# Nanobody mutations at the surface of the bacterial Veg protein

Target, Veg protein: MPTTIAQIKEKMEDQIGSKITLVAQTGRKRQTEHTGVLSELYPAVFVVDLEDADHSFDRVSYSYTDILTHTVEVEFL

Starting nanobody: QVQLVESGGGLVQAGGSLRLSCAASGRTSSINAMGWFRQAPGKERESVAAIIFKYGRTHYADSVKGRFTISRDNSKNTVYLQMNSLKPEDTAVYYCAAAGINVAGKPGLYDYWGQGTQVTVSS

This is the structural model for those sequences.
Amino acid sequence: MPTTIAQIKEKMEDQIGSKITLVAQTGRKRQTEHTGVLSELYPAVFVVDLEDADHSFDRVSYSYTDILTHTVEVEFL
Amino acid sequence: QVQLVESGGGLVQAGGSLRLSCAASGRTSSINAMGWFRQAPGKERESVAAIIFKYGRTHYADSVKGRFTISRDNSKNTVYLQMNSLKPEDTAVYYCAAAGINVAGKPGLYDYWGQGTQVTVSS
């Protein structure tokens, strides 16, 4: 069965509050790696509170489509 | 369905090496990530290593970084765990797991599990 947005959302619902590693594509041949906490799930996007550089509490959001297309790759710690 | 079969476990002295294999069979086209977990007696099951298939991105527990390497044979839906510089603390049952989604990490993200293979590291 191909991966769907619904399958991703269902699996991620159990992971709210978990530490997460993100690798995001930010430009041509550029990517950034962050660590944070999965804080919220919305119908089209999820929100991560970033904790990885200097103890800042910056928040970022990505669409579930970004996971499907590997624009962002995600691993829960 | 998907079946996972681990092999390569055994008894080894501290400082030694073992290579675990996990072969996936069945509807393997639905697998997007695989990982290794371990559980020592009286302890919780913990993540050891994972690989997300499309770009081959790997992740490791801090306790094994630099000593263990996960790799994949794309043609055979097989992943390996090369374990070097083994310590008695690495003694555990090692489990292979596979996920249908392209997100990896904690046990709840994995849909399929092997039966486990024992690794015992003696001092």

The site combines helices (K11, Q15, I67), strands (E73 to F76) and loops (T3, H70, L77) of Veg. The nanobody initially meets it mainly through CDR3 and CDR2. Numbering is sequential along each chain, not by an antibody scheme. All structures and outcomes here are computed predictions, not laboratory measurements.

Each round mutates the baseline, the best design so far, and is compared with it. Mutated residues belong to the nanobody, and the partners they contact belong to Veg.

## 1. N102K

N102, in CDR3, lies against target I67 and H70, hydrogen bonding to H70 and the I67 backbone. With N102K the modelled interface deteriorates, and the mutation is dropped. No reliable pose emerges; lysine may be too long for this position.

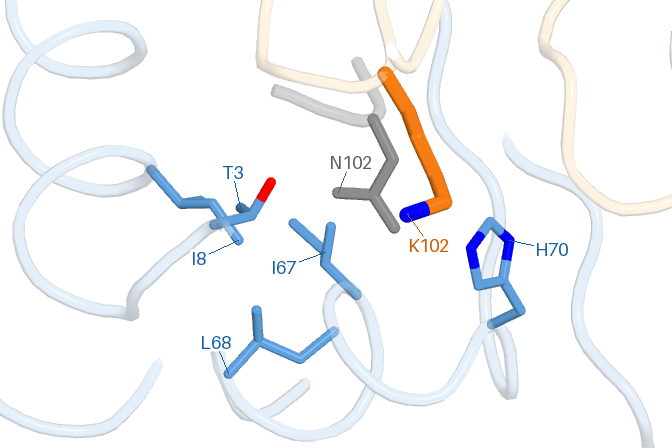
N102K overlaid on the earlier pose near target I67 and H70, with the old side chain gray, the new orange and target residues blue. Only one of the repeated predictions is pictured each time, with dashes for its possible hydrogen bonds; the text counts only contacts that most of the models share.

## 2. N102S + G105T

N102 is replaced again, along with CDR3 residue G105, which grazes target E75 and F76. The modelled interface improves, and the pair becomes the baseline. S102 hydrogen bonds to E73 and pairs backbone to backbone with F76, while T105 bonds to the L77 backbone. Closer engagement of this strand probably helps, though neither mutation is isolated.

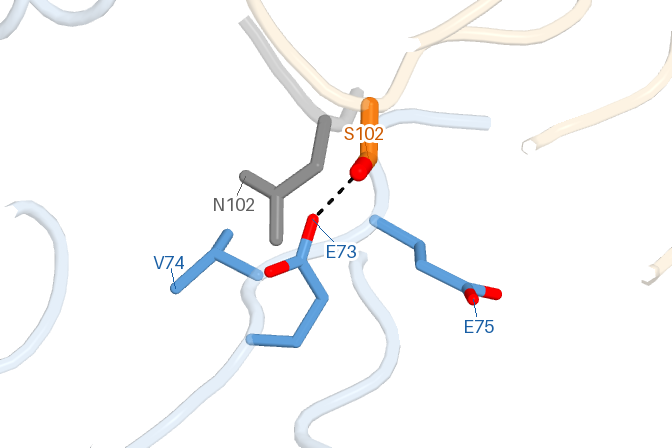
N102S near target E73, V74 and E75, with the old binder overlaid on the new pose.

## 3. S30K + R57K

S30 in CDR1 skims target M1, and R57 in CDR2 forms salt bridges with E33 and E75. The pair is predicted to impair binding severely and is discarded. Position 57 stays positive, so charge there does not suffice, but without a dependable pose the cause is unclear.

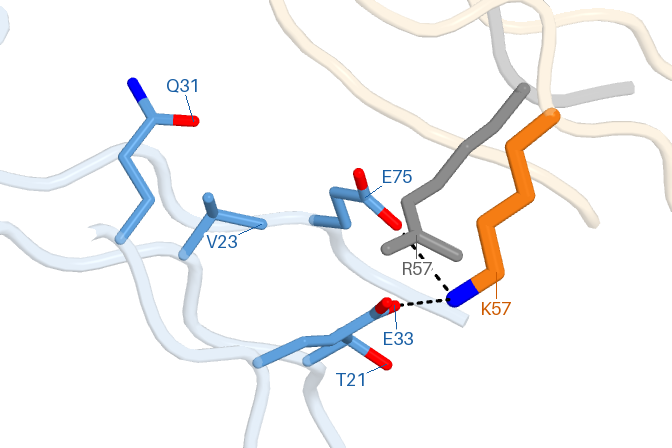
R57K near target E33 and E75.

## 4. Y55L + H59E + S102L

In CDR2, Y55 rests on target V23, Q31 and E73, and H59 brushes L77; S102 bonds to E73 and F76. The modelled interface deteriorates, leaving the baseline in place. The pose is uncertain. Leucine may crowd position 102, or E59 may be repelled by target E75.

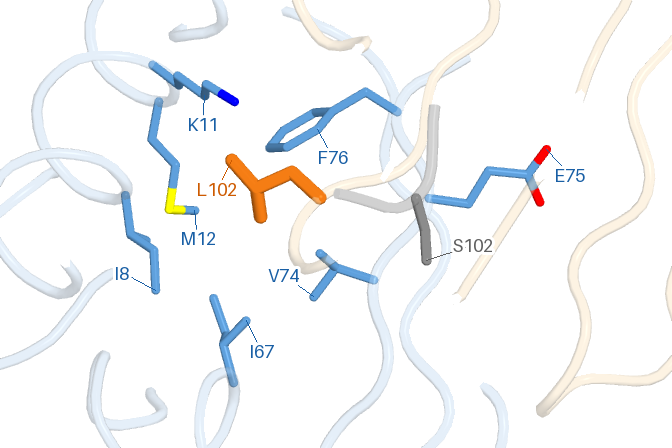
S102L near target V74, E75 and F76.

## 5. K54S + S102N

K54, in CDR2, leans on target E73, which also hydrogen bonds to S102. Predicted binding is essentially unchanged, and the baseline stays. S54 and N102 both bond to E73, and the backbone pairing with F76 survives. Either small polar residue seems workable at 102 in this setting.

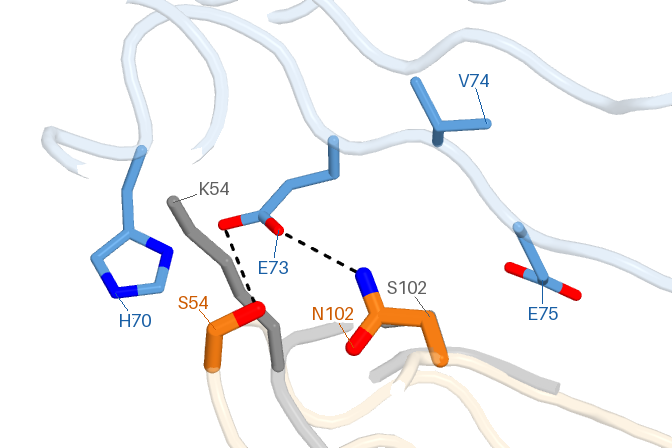
S102N and K54S near target H70, E73 and E75.

## 6. Y55F + R57F + L109I

Y55 touches target V23, Q31 and E73, R57 pairs with E33 and E75, and L109 in CDR3 sits against K11, Q15 and F76. The modelled interface deteriorates sharply, and the set is rejected. No credible pose remains. Stripping polar groups beside an acidic surface may contribute, as may isoleucine's different branching.

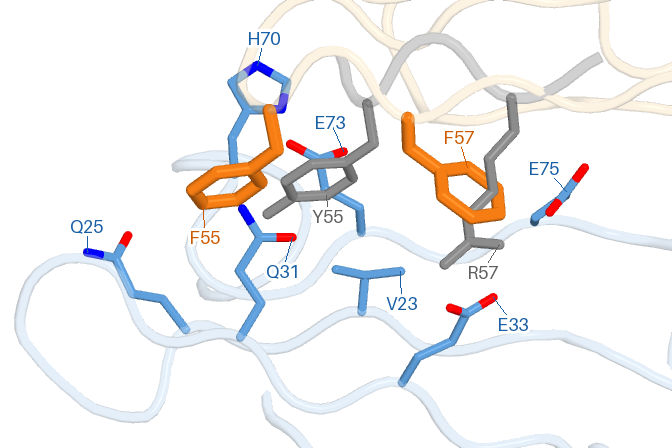
Y55F and R57F near target Q31, E33, E73 and E75.

## 7. R57V + T105W + K106W

Besides the salt-bridging R57, this round replaces T105, bonded to the target L77 backbone, and K106, bonded to Q15 and S18. The combination is predicted to impair binding heavily and is not kept. The nanobody cannot be placed reliably; adjacent tryptophans may be too bulky for this stretch of CDR3.

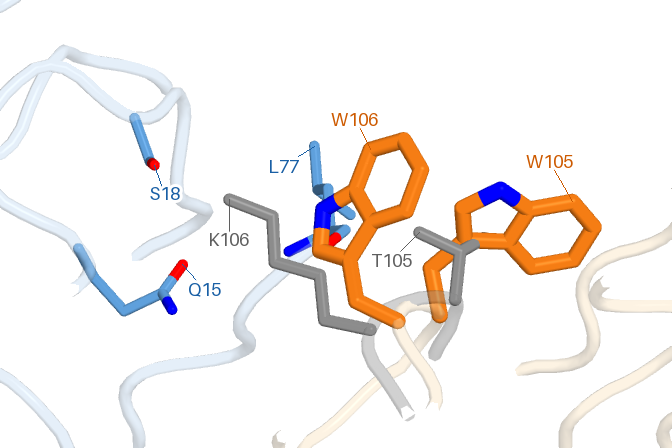
K106W and T105W overlaid on the earlier pose near target Q15, S18 and L77.

## 8. N32F + G100E + S102G

N32 in CDR1 has no persistent partner, G100 in CDR3 grazes target T3, and S102 bonds to E73 and F76. Together the mutations are predicted to improve binding, and all are adopted. The pose shifts: F32 lies on E73, E100 hydrogen bonds to T3, and G102 only skims V74. Nanobody K54 and Y55 now make polar contacts with E73. Glycine's flexibility may permit the rearrangement, but individual contributions are unresolved.

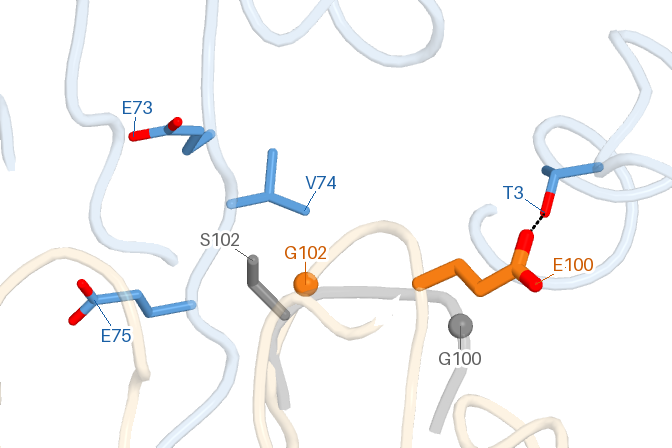
S102G and G100E near target T3, E73, V74 and E75.

## 9. L109F

L109 sits against target K11 and F76. With L109F alone the modelled interface improves, giving a new baseline. F109 keeps those partners, reaches V74 and forms a backbone hydrogen bond to K11. The larger ring probably fills more of the nonpolar patch between helix and strand.

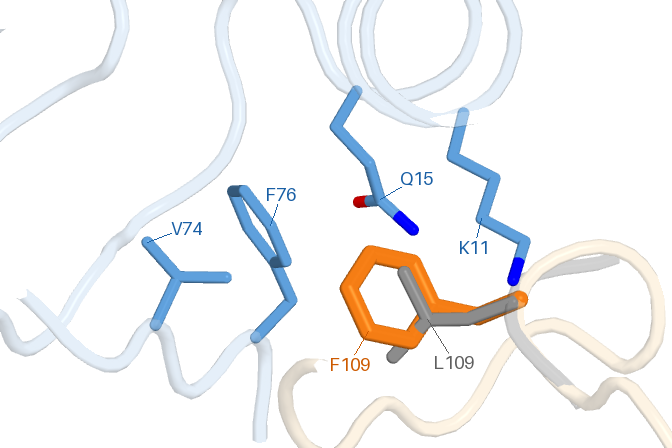
L109F near target K11, Q15, V74 and F76.

## 10. F32P + R57F + D111G

F32 covers target H70 and E73, while R57 and CDR3 residue D111 form salt bridges with E75 and K11, respectively. The modelled interface deteriorates markedly, so the baseline stands. No trustworthy pose results. Losing both charges may matter, and proline could distort CDR1.

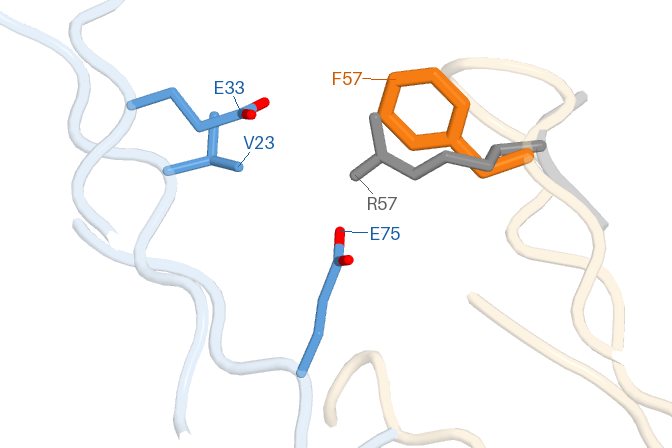
R57F overlaid on the earlier pose near target V23, E33 and E75.

## 11. F32H + D111E + Y112N

F32 rests on target H70 and E73, D111 pairs with K11, and Y112 in CDR3 brushes M1. The set is predicted to impair binding greatly and is abandoned. H32 keeps both partners and bonds to E73, E111 retains the salt bridge, and N112 has no stable contact. Nanobody K54 and Y55 lose their polar links to E73, but these contacts hardly explain so large a decline.

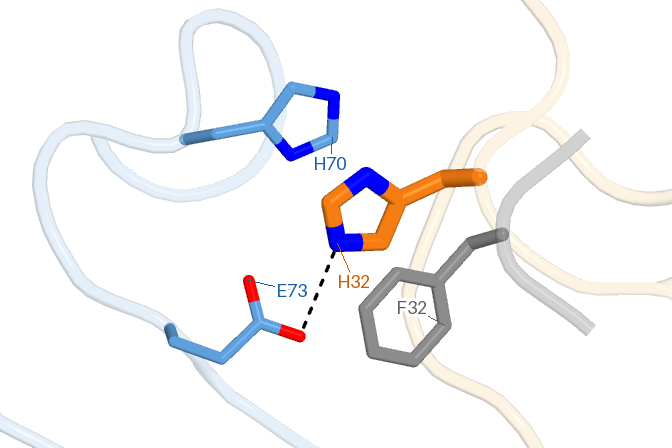
F32H near target H70 and E73.

## 12. E100D + V103A + G108E

Within CDR3, E100 bonds to target T3 and H70, and G108 skims K11. V103 pairs its backbone with V74 and F76 and lies against E75 and L77. The modelled interface deteriorates substantially, and nothing is retained. D100 and A103 keep only glancing contacts, and E108 merely grazes K11 and Q15. The shorter side chains probably loosen the loop's hold on T3 and the strand.

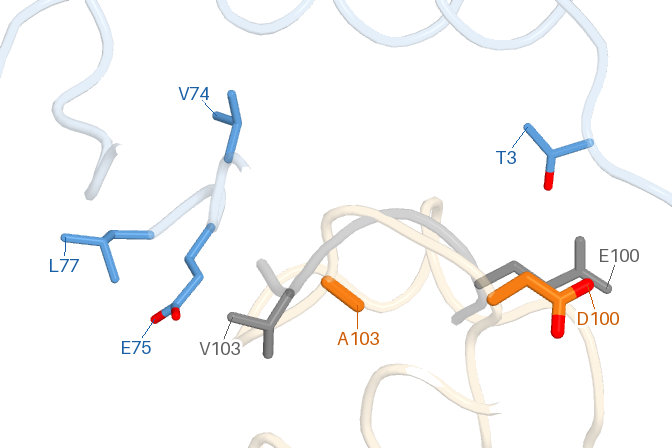
V103A and E100D near target T3, V74, E75 and L77.

## 13. H59S + G102N

H59 rests on target L77, and G102 skims V74. A steep loss of binding is predicted, and the pair is dropped. The pose is unresolved. Asparagine was tolerated at 102 earlier, so either the shifted loop no longer accommodates it or the lost histidine matters.

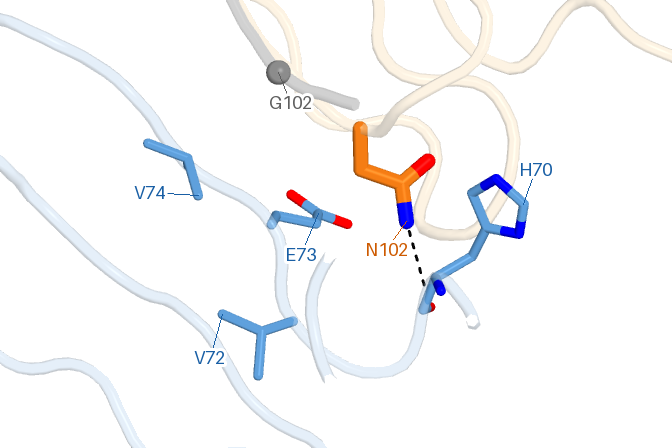
G102N near target H70, E73 and V74.

## 14. A104L + T105N + F109Y

A104 in CDR3 touches target F76, T105 bonds to the F76 backbone and contacts L77, and F109 covers K11, V74 and F76. The modelled interface deteriorates severely, and the baseline is kept. No convincing pose appears. Leucine may crowd F76, and tyrosine's hydroxyl may suit the nonpolar patch poorly.

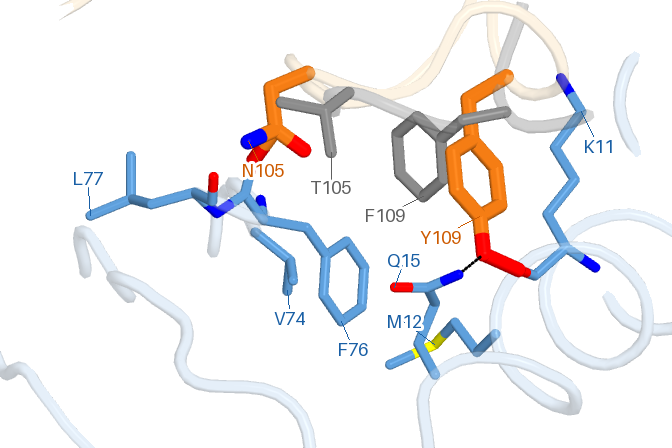
F109Y and T105N near target K11, V74, F76 and L77.

## 15. R57T + V103N + F109L

R57 pairs with target E75, V103 runs along V74 to L77, and F109 occupies the patch beside K11. These mutations are predicted to impair binding strongly and are set aside. The model finds no firm placement. Reversing the round 9 gain probably contributes, as may a polar residue at 103.

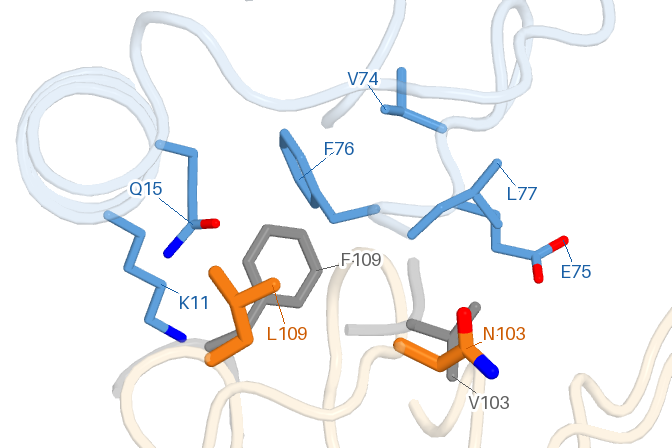
V103N and F109L near target K11, V74, F76 and L77.

## 16. Y112V

Y112 has only a fleeting contact with target M1. Y112V leaves the modelled interface about as good as before and is not adopted. V112 has no regular partner, suggesting a peripheral position.

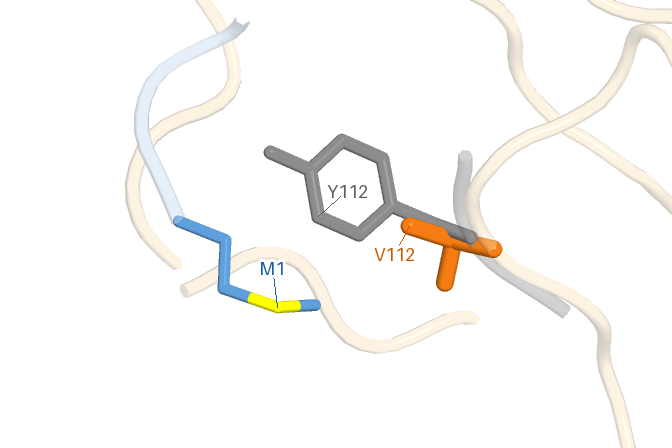
Y112V near target M1.

## 17. R57N + F109W

R57 forms a salt bridge with target E75, and F109 contacts K11, V74 and F76. The modelled interface improves, and both mutations enter the baseline. W109 keeps those contacts and extends to M12 and Q15, while nanobody I101 gains L68. N57 has no lasting partner, and K54 and Y55 lose their polar links to E73. Broader coverage by tryptophan is the likely benefit, although it is not tested alone. The R57 salt bridge appears dispensable here, so earlier declines cannot simply be blamed on its loss.

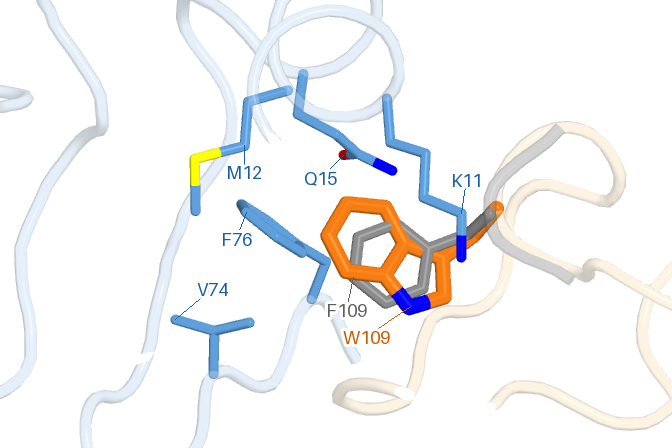
F109W near target K11, M12, Q15, V74 and F76.

## 18. K54S + Y55F + W109Y

K54 and Y55 now only graze the target around E73, whereas W109 spans K11, M12, Q15, V74 and F76. The set is predicted to impair binding and is not carried forward. S54 has no consistent contact, and F55 lies on Q25, K29 and Q31. Y109 keeps only K11 and F76, a reduced coverage that plausibly explains the decline.

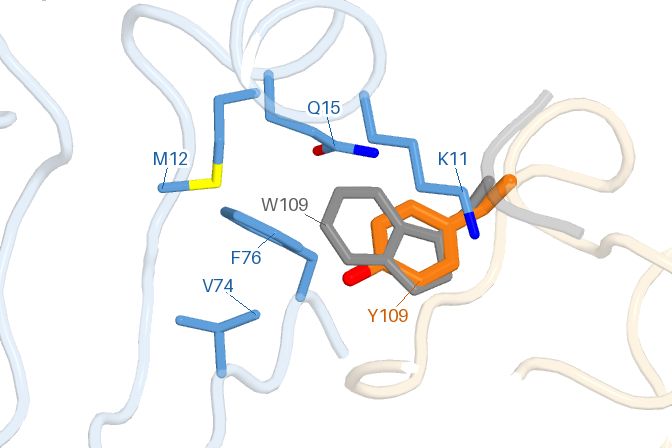
W109Y near target K11, M12, Q15, V74 and F76.

## The final design and what Veg favors

The best design comes from round 17 and carries N32F + R57N + G100E + N102G + G105T + L109W. It is predicted to bind far better than the starting nanobody, with a confidently modelled interface.

Final nanobody: QVQLVESGGGLVQAGGSLRLSCAASGRTSSIFAMGWFRQAPGKERESVAAIIFKYGNTHYADSVKGRFTISRDNSKNTVYLQMNSLKPEDTAVYYCAAAEIGVATKPGWYDYWGQGTQVTVSS

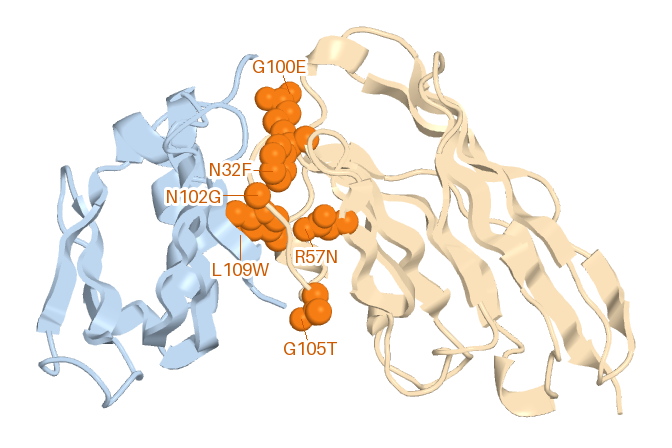
The final complex, with Veg pale blue, the nanobody pale orange and side chains that differ from the start as orange spheres.

The predictions favor an interface carried by CDR3. Position 109 prefers a large aromatic side chain, phenylalanine or apparently better tryptophan, over the patch around target K11, V74 and F76. Nanobody V103 and T105 pair through their backbones with the target strand at V74 and F76, with a small A104 between them and flexible G102 before them. E100 reaches target T3, hydrophobic I101 meets I67 and L68, and acidic D111 complements K11. Outside CDR3, F32 covers target H70 and E73, and H59 rests on L77.

The predictions disfavor long or bulky residues at 102, added bulk at 104 to 106, shorter side chains at 100 and 103, and tyrosine or aliphatic residues at 109. Most of these warnings come from combined mutations and remain tentative.